# Reshaping an antibody interface against a RidA family protein

The target is a RidA family protein: MSTRYRDGRGWEQQAGYSRAARRGHRIAVSGTTASGPDGRALHPGDVYGQARVALERSLEALNALGGAPEDVLRTRLYLAPGADWEAASRAHADMLGEVAPANTTLHVAGLIGEGYLVEVELEAELSPD

The starting antibody Fv, numbered sequentially along each chain: VH: QVQLVQSGAEVKKPGASVKVSCKASGYDFTYFPIHWVRQAPGQGLEWMGYINIKFNRGSYHQNFKDRVTMTRDTSISTAYMELSRLRSDDTAVYYCARKWELGTFNNAFGIWGQGTTVTVSS VL: DIVMSQSPSSLSASVGDRVTITCKSSQSLFAGLINKDLLAWYQQKPGKSPKLLIYWASTRESGVPDRFSGSGSGTDFTLTISSLQPEDFATYYCQQTFNGRTFGQGTKLEIK

Folding the sequences together gives this model.
Amino acid sequence: MSTRYRDGRGWEQQAGYSRAARRGHRIAVSGTTASGPDGRALHPGDVYGQARVALERSLEALNALGGAPEDVLRTRLYLAPGADWEAASRAHADMLGEVAPANTTLHVAGLIGEGYLVEVELEAELSPD
Amino acid sequence: QVQLVQSGAEVKKPGASVKVSCKASGYDFTYFPIHWVRQAPGQGLEWMGYINIKFNRGSYHQNFKDRVTMTRDTSISTAYMELSRLRSDDTAVYYCARKWELGTFNNAFGIWGQGTTVTVSS
Amino acid sequence: DIVMSQSPSSLSASVGDRVTITCKSSQSLFAGLINKDLLAWYQQKPGKSPKLLIYWASTRESGVPDRFSGSGSGTDFTLTISSLQPEDFATYYCQQTFNGRTFGQGTKLEIK
Repeated sequence: MSTRYRDGRGWEQQAGYSRAARRGHRIAVSGTTASGPDGRALHPGDVYGQARVALERSLEALNALGGAPEDVLRTRLYLAPGADWEAASRAHADMLGEVAPANTTLHVAGLIGEGYLVEVELEAELSPD
Repeated sequence: QVQLVQSGAEVKKPGASVKVSCKASGYDFTYFPIHWVRQAPGQGLEWMGYINIKFNRGSYHQNFKDRVTMTRDTSISTAYMELSRLRSDDTAVYYCARKWELGTFNNAFGIWGQGTTVTVSS
Repeated sequence: DIVMSQSPSSLSASVGDRVTITCKSSQSLFAGLINKDLLAWYQQKPGKSPKLLIYWASTRESGVPDRFSGSGSGTDFTLTISSLQPEDFATYYCQQTFNGRTFGQGTKLEIK
């Protein structure tokens, strides 16, 4: 089983990080956004849409290392100043509401890149059985 | 039109297994978990668990955890519930259900299959 | 699991009557984030699958007649049928959606 996963988005090679990393049964997923092919955010102005894309990419990275949404213990939603936190929370509830992980959601001073409203990170632990 | 259409009635002996199918149409099958709920004759509704369709992972209520398996086949938009080591008290109507919508905090089941009667008798 | 208790188990009423059915949860269903109680009501007629009537304790599902209303908050909830019609003969279930899913045991409504 590979212990590192890169999806080619962001600055993975240049900054020396992976989209997700695994040690034993623990998996961590890097901060993930709704980045488009031109470096601008998908779903501009749409917090719900950006949150869904970021969560989906995070869960796909988790899955590439053997995890599933049901293994998620903790999520963090980092919101651009003034971004609609209820919209981000609706996306989280749609995708992870049945799992009910520990969550932190907060506004930050800014997100890196133009048009990004939501950045997501998550941590998971695989069951031995 | 969003629809869930279930397989036909089953008659089984104690100790056997049953596999009920639920075919979805009218939406992107991977966007919504499929939940399973059963109802014994003259009794109330009992939630059994769900299958995460995109990631093919079941999550089961403790009462069924040892005997139930939920799976799916995305190529035919079909979810399955298999209950093993059947007992006479597993006689029930088995429903698949889905929440009505995304983008809200409404987790109620707005979409139901028609039900599959499973009879377990000697 | 959050335990859901309905009362009464059954009742009989006449067409035109006002009926109430109560549902009590073992813990609060209030979601402060959205200012809603995560409680649903279903109607089930014999031989049919359940039909969603009300979600968020008091929000009527589209197409549900105005005579059905939900009320209550926290742990105590009520479904009211303001003027009972012959087609309202059914069993009614509450359901919490706050943490997992739990149904009440049902209330059978018979029309005299």

All structures and binding effects here are computed by a model, not measured.

## The heavy-chain loops around target Asp94

The first mutant combines heavy-chain p.Arg57Phe, p.Gly103Arg and p.Phe105Trp. With these applied, predicted binding is greatly reduced. In the starting design, Arg57 forms a salt bridge with target Asp71, the Gly103 backbone hydrogen-bonds to target Arg90 and Asp94, and Phe105 lies against target Ser89, Arg90 and Ala93. The mutant cannot be placed reliably, so its contacts offer no explanation. The starting design remains the running best.

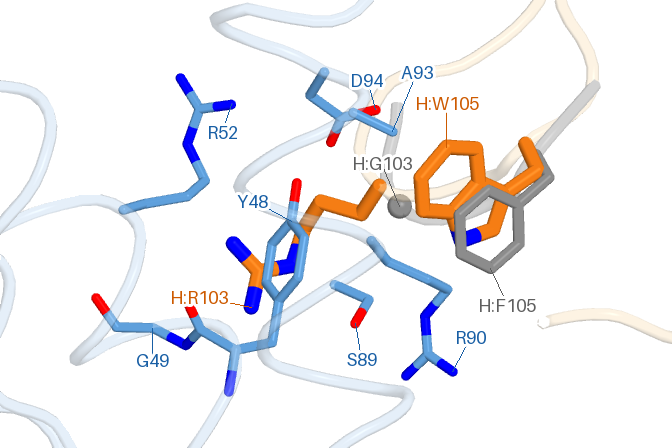
Heavy-chain p.Gly103Arg and p.Phe105Trp are overlaid on the earlier pose near target Arg90, Ala93 and Asp94, with old side chains gray, new ones orange and target residues blue. These views use one predicted model apiece and draw its polar contacts as dashes; the text counts only contacts that most of the models share.

Next come heavy-chain p.Pro33Phe and p.Leu102Asn. Put simply, they are predicted to make the antibody stick more tightly. Pro33 has no steady contact, whereas Phe33 reaches from CDR-H1 to target Glu98. Asn102 keeps leucine's contact with target Asp94, where a polar amide may be the better neighbor. Heavy-chain Tyr31 also meets target Arg52, although heavy-chain Tyr50 loses its hydrogen bond to target Glu70 and heavy-chain Arg57 its salt bridge. Both substitutions enter the running best.

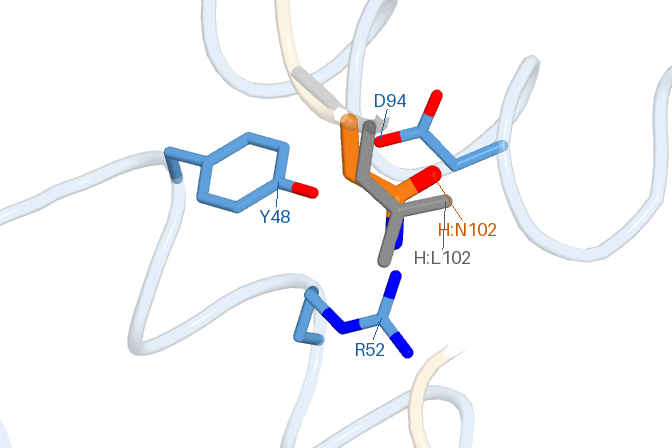
Heavy-chain p.Leu102Asn is shown with target Tyr48, Arg52 and Asp94.

For heavy-chain p.Thr30Asp with p.Gly103Ser, the expected effect is much weaker binding, and neither is kept. No dependable pose emerges. Thr30 has no steady contact to lose, which casts suspicion on position 103: glycine allows backbone shapes that even serine may resist.

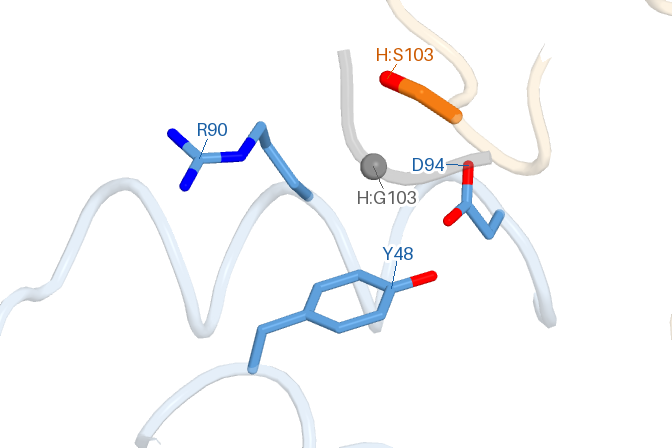
Heavy-chain p.Gly103Ser is overlaid on the earlier pose near target Tyr48, Arg90 and Asp94.

With heavy-chain p.Gly58Arg and p.Phe105Leu applied, modelled binding falls sharply, and the running best stands. Gly58 only grazes target Glu70, while Phe105 covers the target helix around Arg90. The new pose is uncertain, but leucine may cover that patch poorly, or arginine may distort CDR-H2.

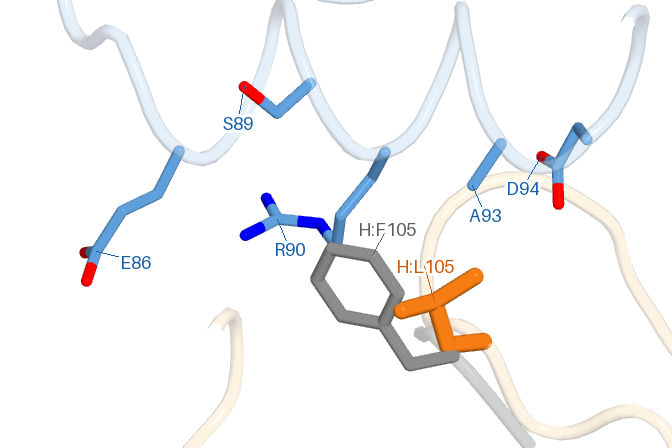
Heavy-chain p.Phe105Leu appears with target Ser89, Arg90 and Ala93.

## CDR-H2 and the neighboring loops

Put simply, heavy-chain p.Tyr50Ala with p.Arg57His is predicted to make the antibody stick far less tightly. Ala50 gives up tyrosine's contact with target Glu98, while His57 extends arginine's contact with target Ala68 to Pro69 and Glu70. Heavy-chain Phe33 gains target Met95, and heavy-chain Phe55 loses target Asn63. Removing the large Tyr50 ring plausibly outweighs the gains, and the pair is dropped.

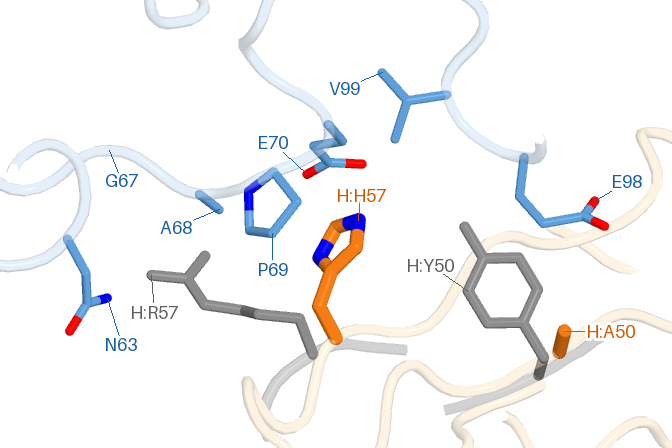
Heavy-chain p.Tyr50Ala and p.Arg57His are shown with target Ala68, Pro69, Glu70 and Glu98.

The expected effect of heavy-chain p.Gly103Tyr with light-chain p.Gly100Arg is that binding gets much weaker. Light-chain Gly100 brushes target Glu98, so arginine could in principle offer a complementary charge. However, tyrosine adds bulk where the CDR-H3 backbone meets the target. No reliable pose separates these effects, and neither substitution stays.

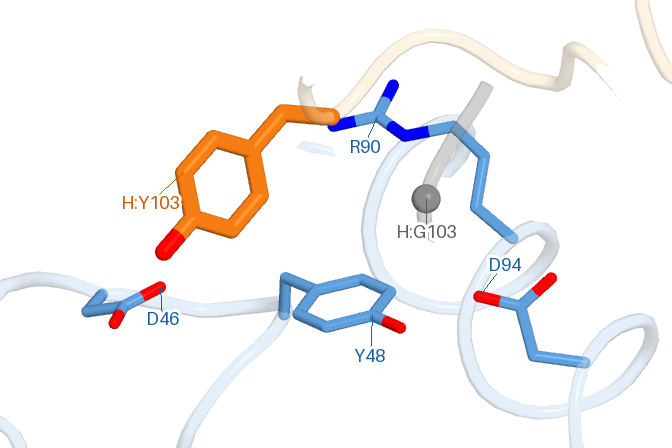
Heavy-chain p.Gly103Tyr appears with target Tyr48, Arg90 and Asp94.

With heavy-chain p.Phe55Ile, p.Arg57Trp and p.Gly103Trp applied, predicted binding is greatly reduced. In the running best, Phe55 rests on target Leu59, Glu60, Asn63 and Pro69, and Arg57 on target Ala68. The mutant has no trustworthy placement, perhaps because it disturbs this patch and the Gly103 hydrogen bonds together, and it is set aside.

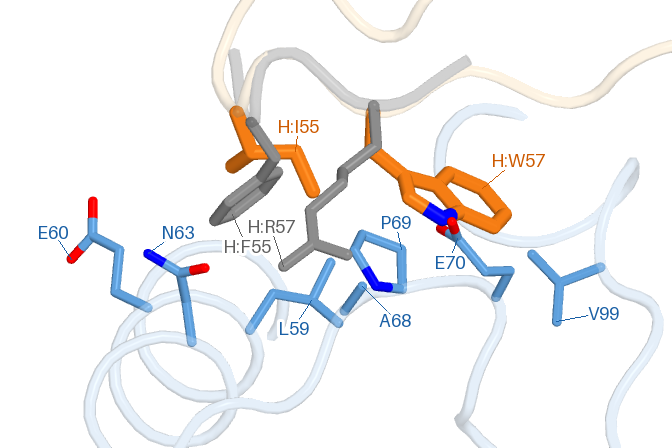
Heavy-chain p.Phe55Ile and p.Arg57Trp are overlaid on the earlier pose near target Leu59, Asn63, Ala68 and Pro69.

In plain terms, heavy-chain p.Phe33Tyr with p.Phe55Gln greatly loosens the modelled grip, so both phenylalanines stay. The new contacts are unresolved. Tyrosine adds a hydroxyl to the ring beside target Glu98, while polar glutamine may be a poor partner for the nonpolar target Leu59 and Pro69.

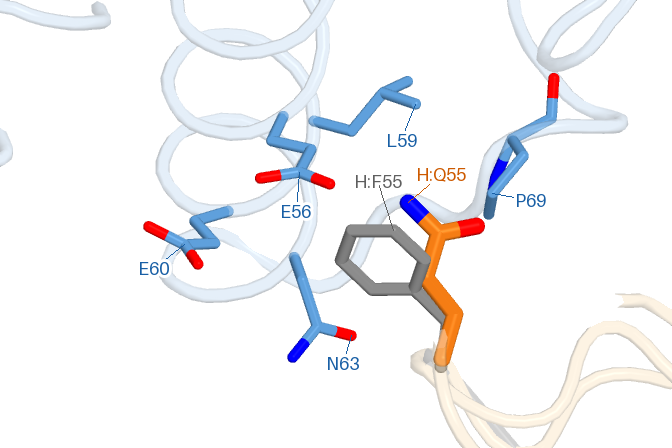
Heavy-chain p.Phe55Gln is overlaid on the earlier pose near target Leu59, Asn63 and Pro69.

For heavy-chain p.Phe55Ile with p.Gly103Glu, the expected effect is much weaker binding, and the pair is discarded. With no clear pose, chemistry offers only possibilities: isoleucine is nonpolar but lacks a flat ring, and glutamate brings negative charge toward target Asp94.

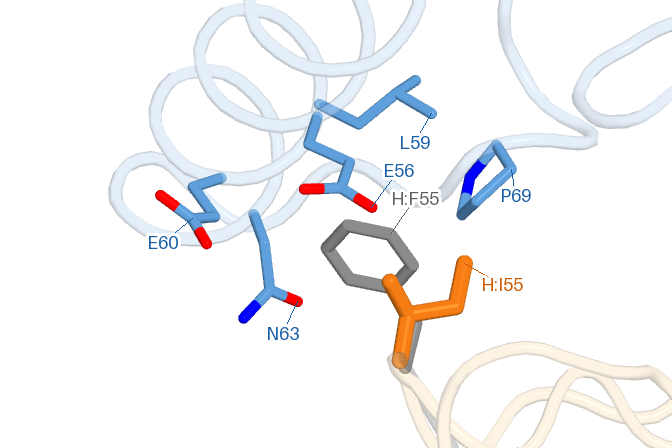
Heavy-chain p.Phe55Ile is overlaid on the earlier pose near target Leu59, Glu60 and Pro69.

With heavy-chain p.Arg57Trp and p.Asn102Pro applied, computed binding drops steeply, leaving the running best unchanged. Trp57 spreads beyond target Ala68 to Pro69 and Glu70, but Pro102 only skims target Tyr48 and Asp94. Heavy-chain Phe33 again gains target Met95 as heavy-chain Phe55 loses target Asn63. Proline may constrain the backbone beside heavy-chain Gly103, though tryptophan's bulk could also be costly.

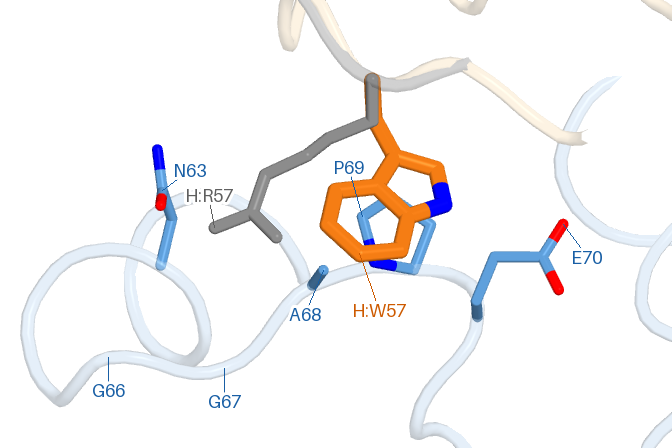
Heavy-chain p.Arg57Trp is shown with target Ala68, Pro69 and Glu70.

## The acidic surface at target Glu70, Asp94 and Glu98

Put simply, heavy-chain p.Tyr50Lys, p.Asn102His and p.Gly103Glu are predicted to make the antibody hold far less tightly, and none is retained. They remove a ring from target Glu98 and alter neighboring residues that meet target Asp94. Repulsion between the new glutamate and that aspartate is plausible, but the pose is too uncertain to confirm it.

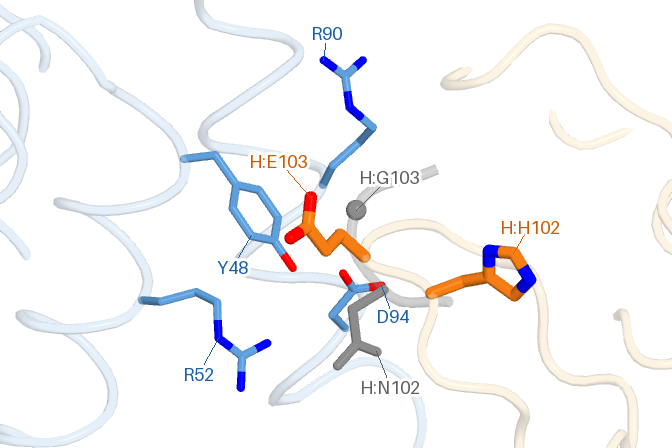
Heavy-chain p.Asn102His and p.Gly103Glu appear with target Tyr48, Arg90 and Asp94.

The expected effect of heavy-chain p.Phe55Tyr with p.Asn102Leu is weaker binding, so the running best stands. Tyr55 keeps target Leu59, Asn63 and Pro69 but loses Glu60, and Leu102 still meets target Asp94. Heavy-chain Tyr50 and Asn52 hydrogen-bond to target Glu70, heavy-chain Arg57 regains its salt bridge, and heavy-chain Tyr31 leaves target Arg52. This largely reverses the shifts that accompany Asn102, suggesting that position 102 influences how the whole antibody sits. Restored polar bonds do not guarantee a better prediction.

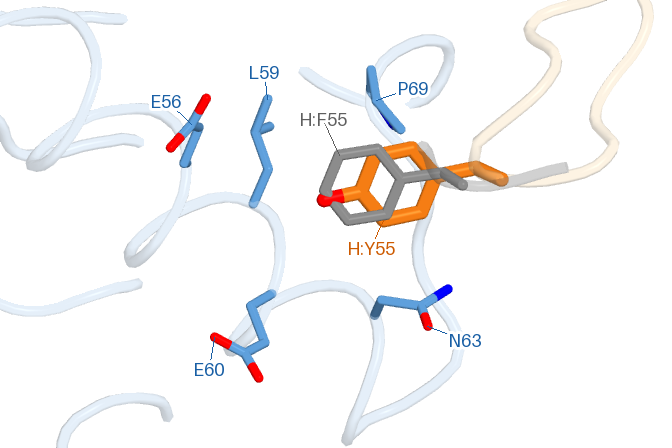
Heavy-chain p.Phe55Tyr is shown with target Leu59, Glu60, Asn63 and Pro69.

With heavy-chain p.Arg57His and p.Asn107Arg applied, predicted binding is enhanced. His57 keeps the contact with target Ala68 and now lies against target Glu70, hydrogen-bonding to it. Asn107 has no steady partner, whereas the longer, positive Arg107 forms a salt bridge with target Glu98. Both join the running best. The same histidine fares poorly alongside heavy-chain Ala50, so a losing combination need not rule out each of its members.

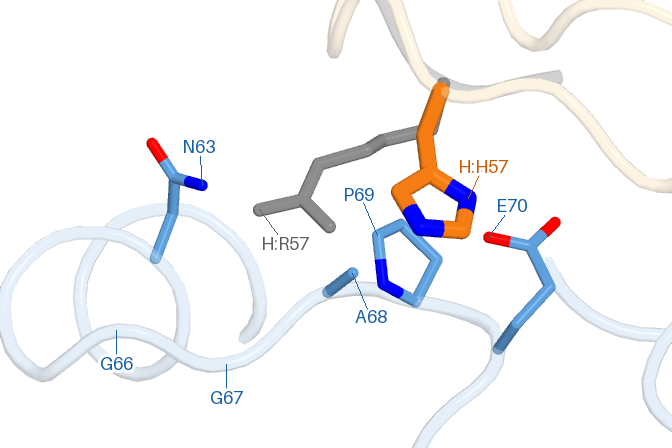
Heavy-chain p.Arg57His appears with target Ala68, Pro69 and Glu70.

## CDR-H3 and its surroundings

In plain terms, heavy-chain p.Gly103Ile with p.Phe105Met makes the modelled grip far looser, and both are dropped. No reliable pose emerges. Branched isoleucine may hinder the backbone's approach to target Arg90 and Asp94, while flexible methionine may not replace the ring spanning target Glu86, Ser89, Arg90 and Ala93.

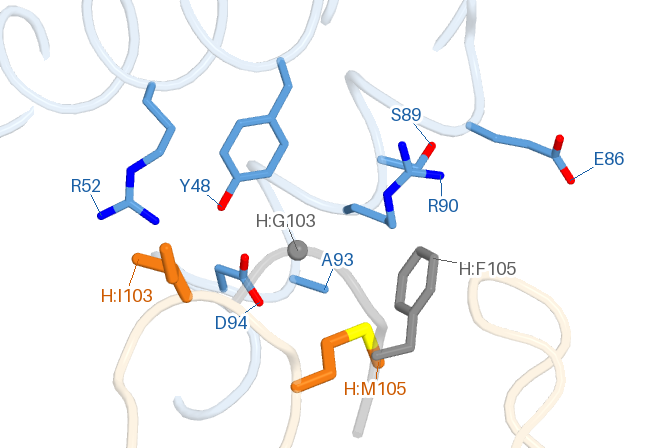
Heavy-chain p.Gly103Ile and p.Phe105Met are shown with target Glu86, Arg90, Ala93 and Asp94.

For heavy-chain p.Trp100Leu and p.Thr104Ser with light-chain p.Leu38Asp, the expected effect is stronger binding. Heavy-chain position 100 and light-chain position 38 have no steady target contact before or after, and Ser104 grazes target Arg90 just as threonine does. Elsewhere, heavy-chain Phe33 gains target Met95. The substituted residues' contacts do not explain the gain, which may reflect how the loops settle. All three enter the running best.

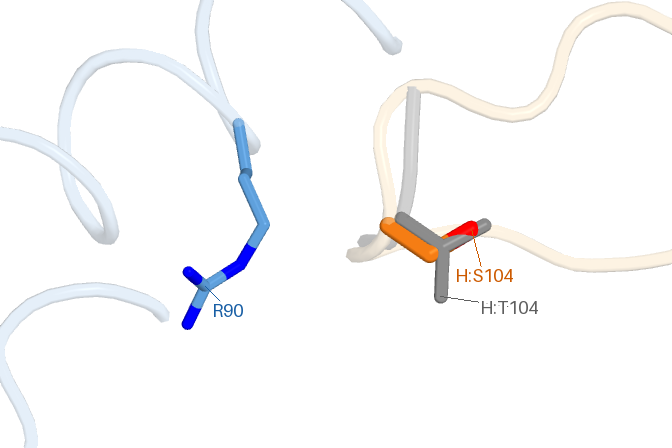
Heavy-chain p.Thr104Ser appears beside target Arg90.

With heavy-chain p.Tyr50Asn, p.Phe105Tyr and p.Arg107Gly applied, predicted binding is greatly reduced, and none is kept. In the running best, Tyr50 again hydrogen-bonds to target Glu70 and lies against target Glu98. The mutant's placement is uncertain, but asparagine may be too short to do both, glycine cannot make the Arg107 salt bridge, and the Tyr105 hydroxyl may fit poorly against the target helix.

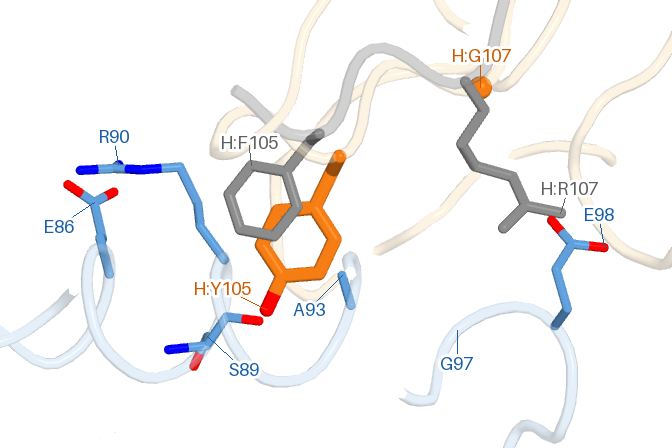
Heavy-chain p.Phe105Tyr and p.Arg107Gly are shown with target Ser89, Arg90, Ala93 and Glu98.

Put simply, heavy-chain p.Tyr50Lys with p.His57Phe is predicted to make the antibody stick far less tightly, so the running best stands. Both outgoing side chains hydrogen-bond to target Glu70. Phenylalanine's ring cannot, and lysine's charge may not compensate for losing tyrosine's shape, though no dependable pose shows this.

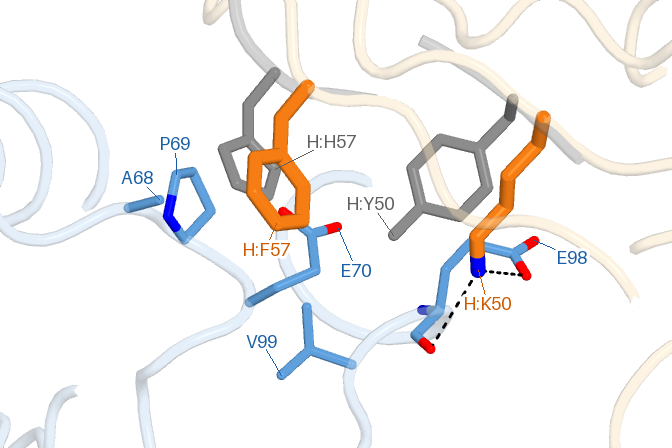
Heavy-chain p.Tyr50Lys and p.His57Phe appear with target Ala68, Glu70 and Glu98.

## The whole interface

The overall best carries heavy-chain p.Pro33Phe, p.Arg57His, p.Trp100Leu, p.Leu102Asn, p.Thr104Ser and p.Asn107Arg, plus light-chain p.Leu38Asp. It is predicted to bind far better than the starting design, with a confidently modelled interface.

Its sequence: VH: QVQLVQSGAEVKKPGASVKVSCKASGYDFTYFFIHWVRQAPGQGLEWMGYINIKFNHGSYHQNFKDRVTMTRDTSISTAYMELSRLRSDDTAVYYCARKLENGSFNRAFGIWGQGTTVTVSS VL: DIVMSQSPSSLSASVGDRVTITCKSSQSLFAGLINKDDLAWYQQKPGKSPKLLIYWASTRESGVPDRFSGSGSGTDFTLTISSLQPEDFATYYCQQTFNGRTFGQGTKLEIK

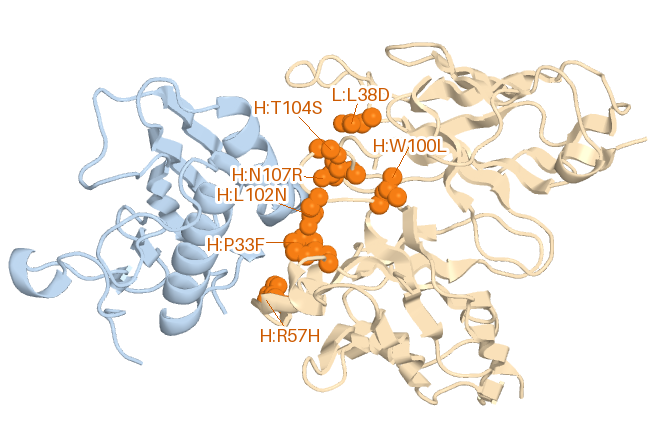
The whole final complex shows the target in pale blue and the antibody in pale orange, with side chains that differ from the start as orange spheres.

The predictions favor a binder that meets this acidic, mostly helical surface with positive charges and hydrogen-bond donors. Heavy-chain Lys54 pairs with target Glu60, heavy-chain Lys99 with target Asp94, and both heavy-chain Arg107 and light-chain Arg101 with target Glu98. Heavy-chain Tyr50 and His57 hydrogen-bond to target Glu70, and polar heavy-chain Asn102 sits against target Asp94.

They also favor aromatic rings against the helices: heavy-chain Tyr31 at target Tyr48 and Arg52, heavy-chain Phe33 at target Met95 and Glu98, heavy-chain Phe55 around target Leu59 and Pro69, and heavy-chain Phe105 around target Arg90 and Ala93. Light-chain Leu33 adds nonpolar contact with target Trp85.

On the heavy chain, the predictions argue against replacing Tyr50, Phe55 or Phe105, placing phenylalanine or tryptophan at position 57, or putting proline at 102. Each such change comes with others, so its individual cost is an inference. The most repeated pattern favors keeping heavy-chain Gly103, whose backbone hydrogen-bonds to target Arg90 and Asp94: every mutant with a side chain there is predicted to bind far more weakly.